# Reading an Antibody Interface One Residue at a Time

The target is serine/threonine-protein kinase B; the sequence used here may be only one domain of it. The binder is an antibody Fv, a VH paired with a VL, and residues are numbered sequentially along each chain. Every structure and every binding outcome below is computed, not measured.

Target sequence: MRIVSWYNSDKIVYESGKESVRDAVVEAVRKESPLMNADLKNAYLREADLAGAILGGADLRDADLQEANLQGANLRDANLTGANLRKANLRDANVAGTNFAGAQLDDADLFHVKFWGRGGSTKIKKAQVESFLKALGIVVEE

Starting design: VH: QVQLQQSGPELVRPGASVKMSCKASGYTLTMRVMHWVKQRPGQALEWIGMIYREDGDTTLNQKFRGKATLNVDKSSNTAYMQLSSLTSEDSAVYYCARLHNPNNYWGQGTTLTVSS VL: DIQMTQSPASLSASVGETVTITCRASENIDDYLTWYQQKQGKSPQLLVYNADMLAEGVPSRFSGSGSGTQFSLKINSLQPEDFGGYFCQHWSFNLVTFGGGTKLEVK

Folding the sequences together gives this model.
């Protein structure tokens, strides 16, 4: 299995003998291997242990990350547009410049996320403001 | 607090083998992968390879295939490196390291001297 | 294999000066570049990761910049403890590559 860069399919980000994108991603994270700018659009990563994953700039559009463990992950400038992050653990993750537009954040945990570093601002849609604040641990009262 | 404690200095003859150790202590989650690095006096760092603690899977720099063998003892949380067919070119300081940023930790180094 | 070319190899400066060290990658490595300080007889210590992220406890007079193939480490207002060796590093999935190093010496 090859995981390539979203901007250049000739650039190999990770390669292994695993037969699925999921198993290759999990292996890379266990080996602490970088997944910078990986093309992971539509990846099935539900419940995966991705703690400390190096995913800066990765394309995770429409990925299924429900209940995934992303504690301490580097998601700086990552594209999570439309991703399923329901019940995902993003405690201590770096989300500077991360695009959450349209992501499902119900019951996600964003406690102590980091917003600093290179790149643009972290992005959400207006409709997500309440779910994002709740994920940060803020009580939204009527 | 993570610490990487390496074995003491070694003085060996050409043609021999040597085995050095790197014991990790502290939070075990941070010790999944151990890297090994060579530095000859006054020279740049040179990556030897890495070993995955859980199953002993290894990746070696092609330059060190046949020279270096990496092993891990999970129960003692200790990584080992064996260098074979030693020559004077193997005289160096050898580091073990964790290179998962920001969790970046280095052992104190093991000095190997290959001398007749 | 990706090669890291570091310059200058040696640099003399006085306390209070500002210096810049550069590292060039032979191909695009995005922002996945690490800087280390190594004092004589000691193991390397992390300064900067992901090109511009200061490691915990590193003074703000250090800064990293760059992406793609050109990277810089800047040290503002040098202090006596800043003299020593500096290395850049990149990790691809199958190879870790270090720059040749820069020796920063007091003038």
């Amino acid at each position: 299995m090859r995981i390539v860069s979203w901007y250049n399919s000739d650039k190999i980000v990770y390669e292994s003998g695993k037969e699925s994108v999921r198993d290759a991603v999990v292996e890379a994270v266990r080996k602490e291997s970088p997944l910078m700018n990986a093309d992971l659009k539509n990846a099935y990563l539900r419940e995966a242990d991705l703690a400390g994953a190096i995913l800066g700039g990765a394309d995770l559009r429409d990925a299924d990350l429900q209940e995934a463990n992303l504690q301490g992950a580097n998601l700086r400038d990552a594209n999570l547009t439309g991703a399923n992050l329901r019940k995902a653990n993003l405690r201590d993750a770096n989300v500077a410049g991360t695009n959450f537009a349209g992501a499902q954040l119900d019951d996600a945990d964003l406690f102590h996320v980091k917003f600093w570093g290179r790149g643009g601002s972290t992005k959400i849609k207006k409709a997500q403001v309440e779910s994002f604040l709740k994920a940060l641990g803020i009580v939204v009262e009527e | 607090q993570v610490q990487l404690q390496q074995s003491g200095p070694e003085l060996v003859r050409p043609g021999a083998s040597v085995k050095m150790s790197c014991k990790a202590s502290g939070y075990t989650l941070t010790m999944r992968v151990m890297h090994w690095v060579k530095q000859r006096p006054g020279q740049a760092l040179e990556w030897i390879g890495m070993i995955y603690r859980e199953d002993g899977d290894t990746t070696l720099n092609q330059k060190f295939r046949g020279k270096a063998t990496l092993n891990v003892d999970k129960s003692s949380n200790t990584a080992y490196m064996q260098l074979s067919s030693l020559t004077s070119e193997d005289s160096a300081v050898y580091y073990c390291a964790r290179l998962h940023n920001p969790n970046n930790y280095w052992g104190q180094g093991t000095t190997l001297t290959v001398s007749s | 294999d990706i090669q890291m070319t570091q310059s200058p190899a040696s640099l003399s400066a006085s306390v209070g000066e500002t210096v810049t060290i550069t590292c060039r990658a032979s191909e695009n490595i995005d922002d996945y570049l690490t800087w280390y300080q190594q004092k004589q007889g000691k193991s390397p210590q992390l300064l900067v990761y992901n090109a511009d992220m200061l490691a915990e406890g590193v003074p703000s007079r250090f800064s990293g910049s760059g992406s793609g193939t050109q990277f810089s480490l800047k040290i503002n207002s040098l202090q006596p403890e800043d003299f020593g060796g500096y290395f850049c590093q990149h990790w691809s999935f199958n190879l870790v590559t270090f720059g040749g190093g820069t020796k920063l010496e007091v003038k």

In the starting model, VH sits over the target's Arg30, Lys31 and Glu32. Tyr52 in CDR-H2 lies against Arg30, Asp57 pairs with Lys31, Val33 in CDR-H1 rests on Lys31 and Glu32, and Arg98 in CDR-H3 forms a salt bridge with Glu32. His100, also in CDR-H3, reaches Glu32, Gly52 and Ile54.

VL covers a longer stretch. Asn28 and Asp30 in CDR-L1 meet target Tyr7 and Lys11, Tyr32 covers Pro34, Met36 and Ile54, and Trp91 and Phe93 in CDR-L3 cover Glu32 to Pro34 and Ile12 to Glu15. Asp31 and Asp52 face the basic residues Arg76 and Arg118.

Each round makes one change to the running best, which is replaced only when a change is predicted to bind better.

## 1. VH D57E

The first change is D57E in CDR-H2 of VH. Asp57 forms a salt bridge with target Lys31, and glutamate keeps the negative charge on a longer side chain.

The computed binding verdict for D57E is steady, so the starting design remains the running best. Glu57 still pairs with Lys31, but now also lies near target Glu27, which carries the same charge. Keeping the salt bridge probably explains why so little changes.

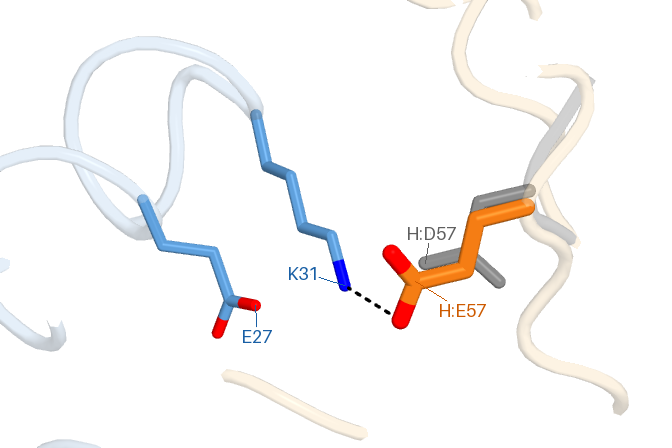
VH D57E beside target Glu27 and Lys31, with the old side chain in gray, the new one in orange and the target's residues in blue. Dashes in these pictures mark polar contacts in a single prediction; the text follows the consensus of the predictions, so the two can differ.

## 2. VL Y32R

The next change is Y32R in CDR-L1 of VL. Tyr32 rests on target Pro34, Met36 and Ile54, a largely nonpolar patch, and arginine brings a positive charge to it.

Computationally, the binder carrying Y32R binds comparably to the running best, which stays as it was. Arg32 keeps its contact with Met36 and hydrogen-bonds to that residue's backbone, but gives up Pro34 and Ile54 and comes near the like-charged Lys11. The new hydrogen bond may offset what is lost.

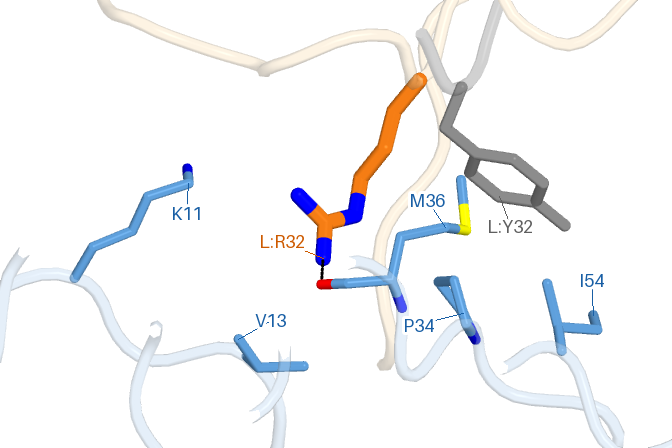
VL Y32R with target Lys11, Val13, Pro34, Met36 and Ile54.

## 3. VL F93V

This round tries F93V in CDR-L3 of VL. Phe93 lies against target Ile12, Tyr14 and Glu15, and valine is smaller and has no aromatic ring.

In the computational screen, F93V is predicted to weaken binding, and the running best stands. Val93 makes only slight contact with Ile12 and Val13 and no longer reaches Tyr14 or Glu15. VH Arg32 gains contacts with Arg30 and Glu32, but they do not rescue the prediction. The likely reason is that valine is too small to replace the phenylalanine ring.

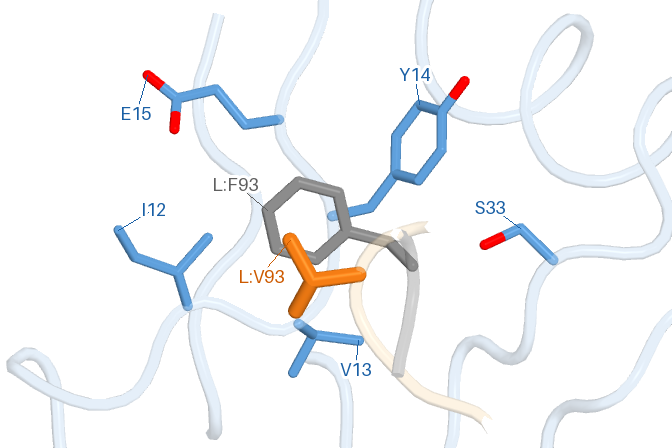
VL F93V with target Ile12, Val13, Tyr14, Glu15 and Ser33.

## 4. VL D31H

The change is D31H in CDR-L1 of VL. Asp31 forms a salt bridge with target Arg118, and histidine is polar but lacks aspartate's negative charge.

D31H makes predicted binding no different, and the running best is kept. His31 holds on to Arg118 through a hydrogen bond instead. The inference is that this position does not depend on a full salt bridge.

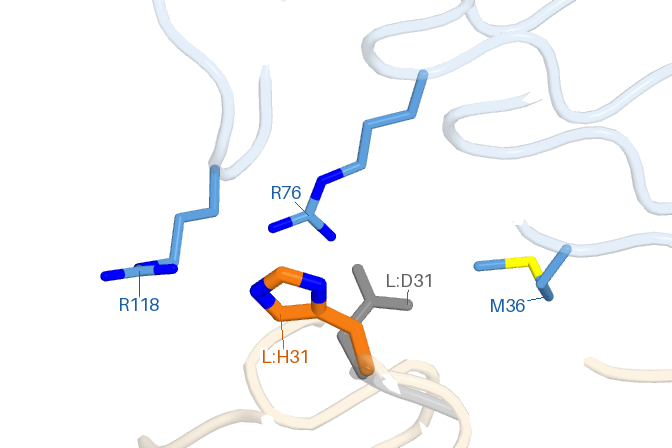
VL D31H with target Met36, Arg76 and Arg118.

## 5. VH Y52G

Now Y52G removes a large side chain from CDR-H2 of VH. Tyr52 lies against target Arg30, and glycine leaves nothing to take its place.

The Y52G variant is entered as an improved binder, by prediction, and becomes the running best. Gly52 makes no steady contact with the target. Elsewhere, the backbone of VH Val33 gains a hydrogen bond to Glu32, while VH Arg98 loses its salt bridge with that same residue. These contacts do not clearly explain the gain; tyrosine's bulk may simply have suited this spot poorly.

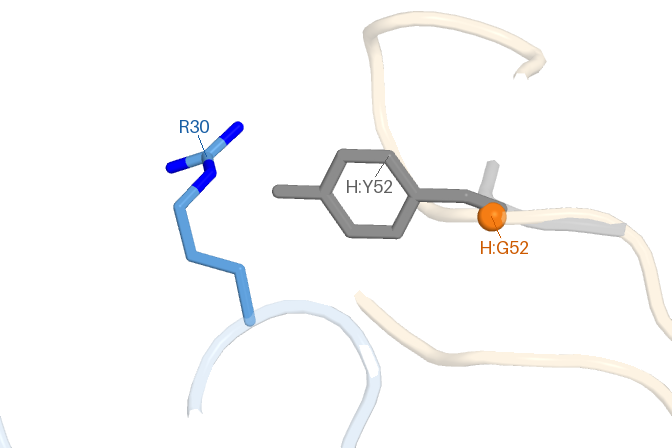
VH Y52G beside target Arg30.

## 6. VL D31A

The change is D31A in CDR-L1 of VL. In the new running best, Asp31 forms salt bridges with both Arg76 and Arg118 of the target and lies against Arg118. Alanine removes the charge altogether.

In the D31A variant, predicted recognition of the target is equal to that of the running best, which is unchanged. Ala31 has no steady target contact. As with histidine here, losing the salt bridges costs nothing visible, perhaps because other contacts carry the binding.

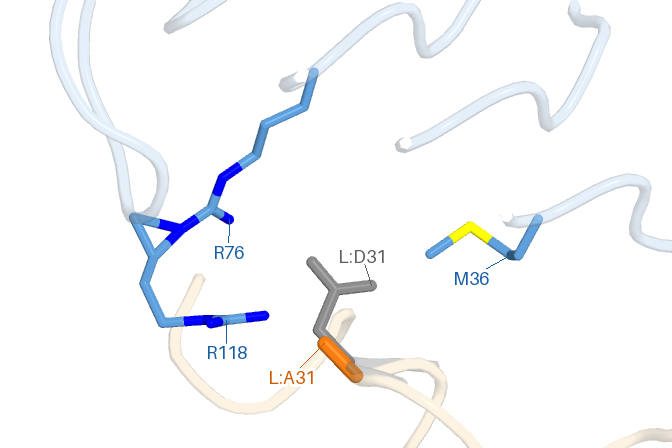
VL D31A with target Met36, Arg76 and Arg118.

## 7. VL F93V

F93V in CDR-L3 of VL returns, this time with Gly52 in VH. Phe93 again covers target Ile12, Tyr14 and Glu15.

The computed verdict for F93V is worsened binding, so the running best holds. Val93 again only grazes Ile12 and Val13. The same prediction in two backgrounds supports the inference that the larger aromatic side chain matters here.

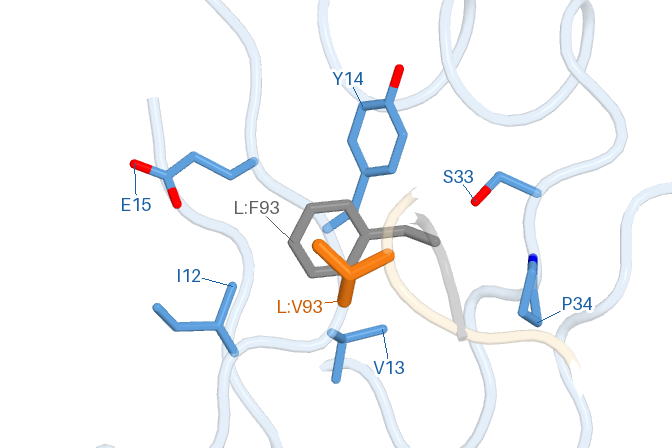
VL F93V with target Ile12, Val13, Tyr14, Glu15, Ser33 and Pro34.

## 8. VL W91R

The change is W91R in CDR-L3 of VL. Trp91 lies against target Glu32 and Pro34, and arginine trades its broad aromatic surface for a long, positively charged side chain.

Computationally, the binder carrying W91R binds favorably compared with the running best, and it takes over that place. Arg91 keeps contact with Pro34 and hydrogen-bonds to the backbone of Lys31 and Glu32. VL Met53 loses a contact with target Trp116. Arginine's ability to hydrogen-bond to exposed backbone while still covering Pro34 is a plausible source of the gain.

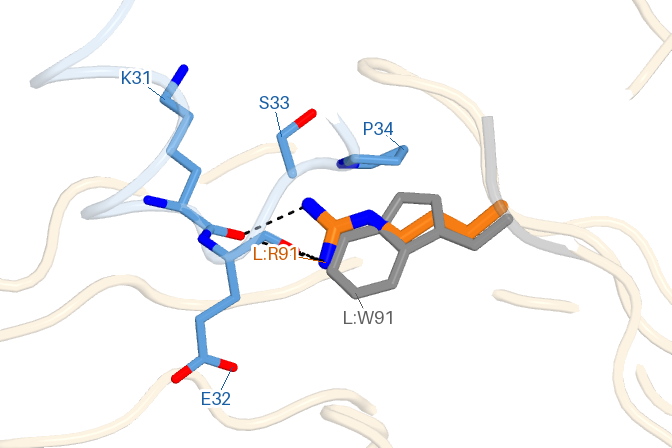
VL W91R with target Lys31, Glu32, Ser33 and Pro34.

## 9. VL Y32W

This round changes Tyr32 in CDR-L1 of VL to tryptophan, Y32W. The tyrosine covers target Pro34, Met36 and Ile54, and the replacement is a larger aromatic.

In the computational screen, Y32W is predicted to leave binding unchanged, and the running best stays. Trp32 covers the same three residues, and VL Asn50 gains a hydrogen bond to target Asn74. The extra size probably adds little because the patch is already covered.

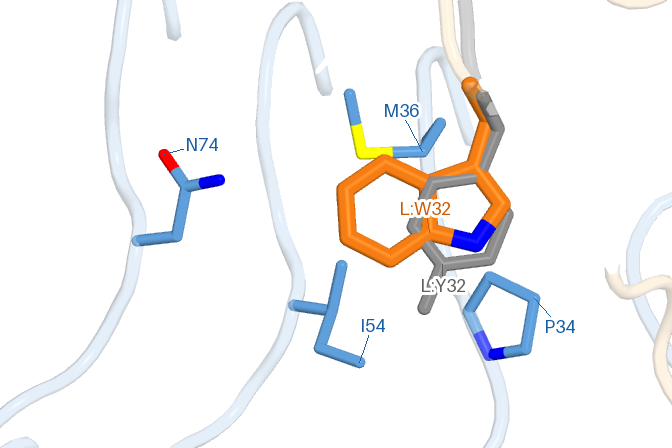
VL Y32W with target Pro34, Met36, Ile54 and Asn74.

## 10. VL D52G

The change is D52G in CDR-L2 of VL. Asp52 forms salt bridges with target Arg76 and Arg118 and rests on Arg118; glycine has no side chain to do either.

D52G makes binding no different, according to the prediction, so the running best remains. Gly52 has no steady target contact, and VL Tyr32 loses Ile54. In VH, Arg53 gains a hydrogen bond to the backbone of Ala51, while Glu54 and Asp57 come near the like-charged Asp49 and Glu27. The salt bridges appear to be dispensable in the model.

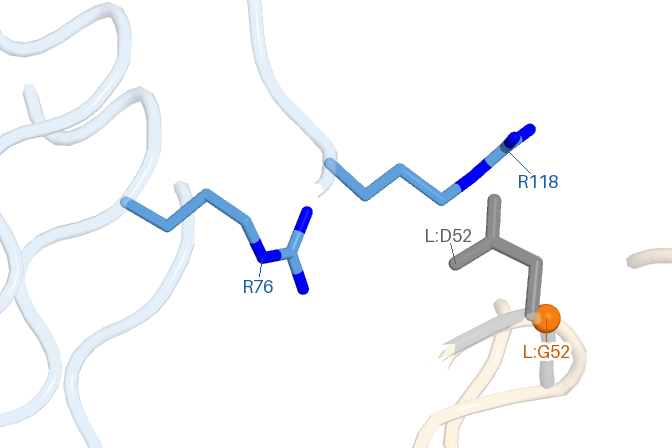
VL D52G with target Arg76 and Arg118.

## 11. VL S92N

S92N alters CDR-L3 of VL, between Arg91 and Phe93. Ser92 has only slight contact with target Pro34, and asparagine is a somewhat larger polar residue.

The S92N variant is entered as an equivalent binder, by prediction, and the running best is retained. Asn92 grazes Ser33 as well as Pro34. VH Arg53 gains a hydrogen bond to the backbone of Ala51, and VL Asp52 loses its salt bridge with Arg76. A side chain this lightly engaged probably has little influence.

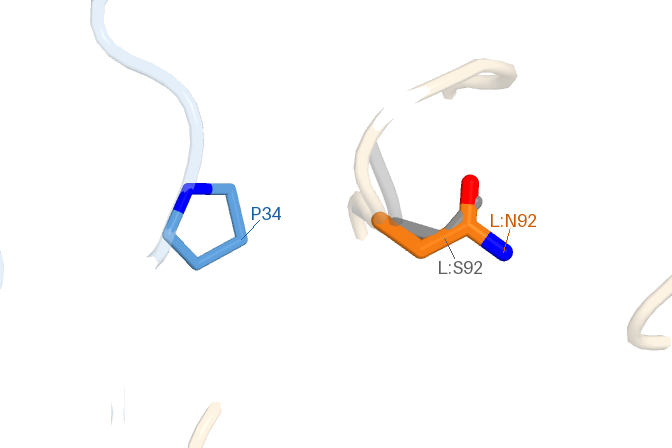
VL S92N beside target Pro34.

## 12. VL D52I

Asp52 in CDR-L2 of VL is changed again, now by D52I. Its salt bridges with target Arg76 and Arg118 are in place beforehand, and isoleucine is nonpolar and uncharged.

In the D52I variant, predicted recognition of the target equals that of the running best, which does not change. Ile52 meets Arg76 only lightly. This agrees with the glycine result: the model does not seem to need a negative charge here.

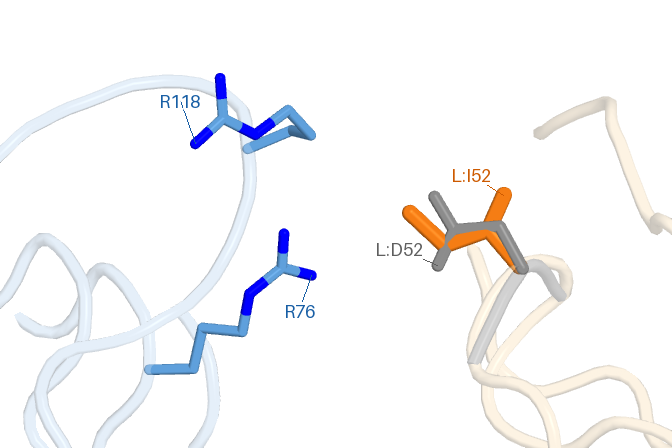
VL D52I with target Arg76 and Arg118.

## 13. VH G52V

The change is G52V in CDR-H2 of VH, at the position that began as tyrosine. Gly52 has no steady target contact, and valine restores a side chain that is small and nonpolar.

The computed binding verdict for G52V is improved, and this variant becomes the running best. Val52 lies against target Arg30 and Lys31. VH Thr30 gains contacts with Ala51 and Gly52, and VH Arg32 with Val29. A likely reason is that valine regains contact without tyrosine's bulk.

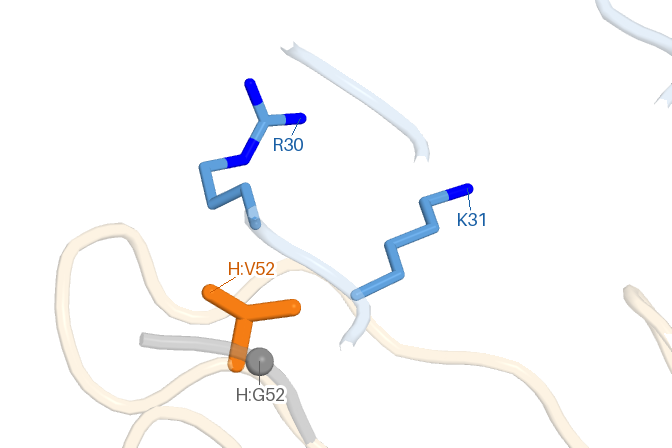
VH G52V with target Arg30 and Lys31.

## 14. VH H100Y

H100Y replaces one ring with a larger one in CDR-H3 of VH. His100 touches target Glu32, Gly52 and Ile54 and hydrogen-bonds to the backbone of Gly52.

Computationally, the binder carrying H100Y binds comparably to the running best, which is kept. Tyr100 reproduces all of these contacts, though VH Thr30 loses Ala51. Both side chains are aromatic and can hydrogen-bond, which probably makes them interchangeable here.

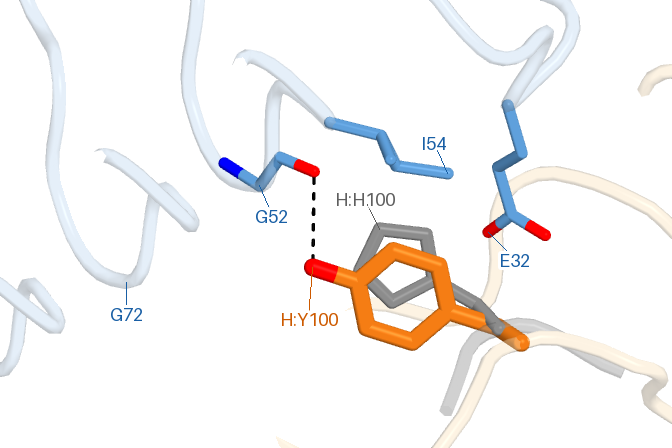
VH H100Y with target Glu32, Gly52, Ile54 and Gly72.

## 15. VL F93Y

Phe93 in CDR-L3 of VL is changed once more, by F93Y. In the current running best it lies against target Tyr14 and Glu15, and tyrosine keeps the ring while adding a hydroxyl group.

In the computational screen, F93Y is predicted to leave binding unchanged, and the running best stands. Tyr93 keeps both contacts and adds a hydrogen bond to Glu15, while VH Thr30 loses Gly52. Keeping the ring likely preserves binding, whereas valine, without one, was predicted to weaken it.

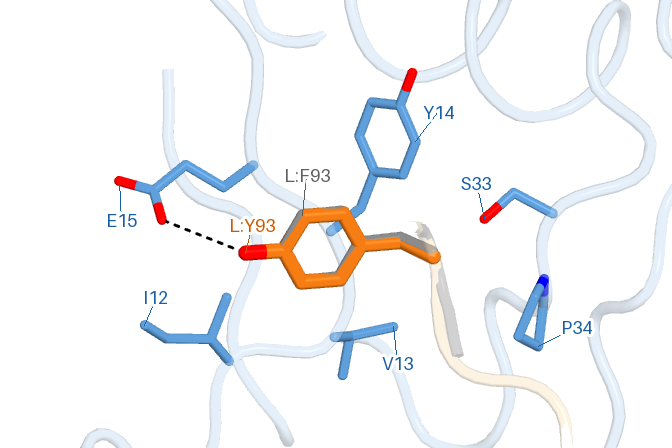
VL F93Y with target Ile12, Val13, Tyr14, Glu15, Ser33 and Pro34.

## 16. VL N28Q

The change is N28Q in CDR-L1 of VL. Asn28 hydrogen-bonds to target Tyr7, and its backbone hydrogen-bonds to Lys11. Glutamine carries the same amide group on a longer side chain.

N28Q makes predicted binding no different, so the running best is unchanged. Gln28 rests on Lys11 but loses both hydrogen bonds. VH Thr30 also loses Ala51, and VL Arg91 loses Ser33. The contacts alone do not explain why these losses leave the prediction level.

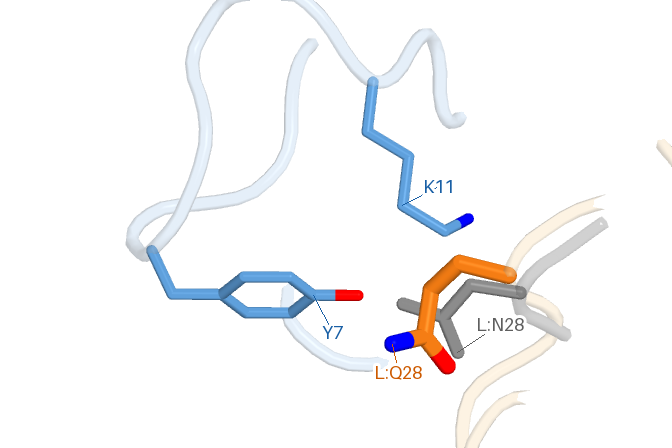
VL N28Q with target Tyr7 and Lys11.

## The final design

The overall best is the design from round 13. It differs from the start at two positions, with valine at VH 52 and arginine at VL 91, and its predicted binding is far better than the starting design's.

Final design: VH: QVQLQQSGPELVRPGASVKMSCKASGYTLTMRVMHWVKQRPGQALEWIGMIVREDGDTTLNQKFRGKATLNVDKSSNTAYMQLSSLTSEDSAVYYCARLHNPNNYWGQGTTLTVSS VL: DIQMTQSPASLSASVGETVTITCRASENIDDYLTWYQQKQGKSPQLLVYNADMLAEGVPSRFSGSGSGTQFSLKINSLQPEDFGGYFCQHRSFNLVTFGGGTKLEVK

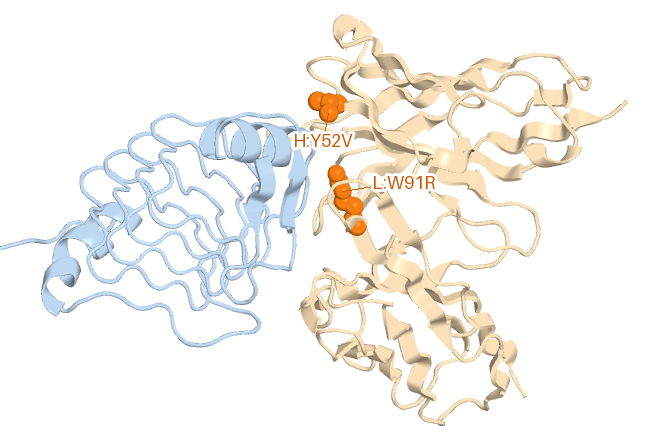
The whole final complex, with the target in pale blue, the binder in pale orange and the side chains that differ from the start as orange spheres.

## What this target wants from a binder

The predictions favor a compact VH surface over target Arg30 and Lys31. At VH 52, a small nonpolar valine is preferred to glycine, and glycine to tyrosine, so some contact helps but bulk seems not to. At VH 57, a negative charge suits Lys31, and either acid serves. At VH 100, histidine and tyrosine do equally well against Glu32, Gly52 and Ile54.

On the VL side, position 91 favors arginine, which can hydrogen-bond to the backbone of Lys31 and Glu32, over tryptophan. Position 93 needs an aromatic ring against Tyr14 and Glu15: phenylalanine and tyrosine are level, and valine is the change to avoid. Position 32 is more forgiving, accepting tyrosine, tryptophan or arginine beside Met36.

Salt bridges deserve caution. Those from VL Asp31 and Asp52 to Arg76 and Arg118 look persuasive, yet each aspartate can be replaced singly without a predicted loss. Losing both together is untested. VL 28 and 92 also tolerate the single changes tried.

VH Arg32 and Val33 make many contacts with the target in the final model, including several around Glu32, but neither was varied, so their importance remains an inference. The broader lesson is to judge a side chain by how its replacements fare as well as by the contacts it makes.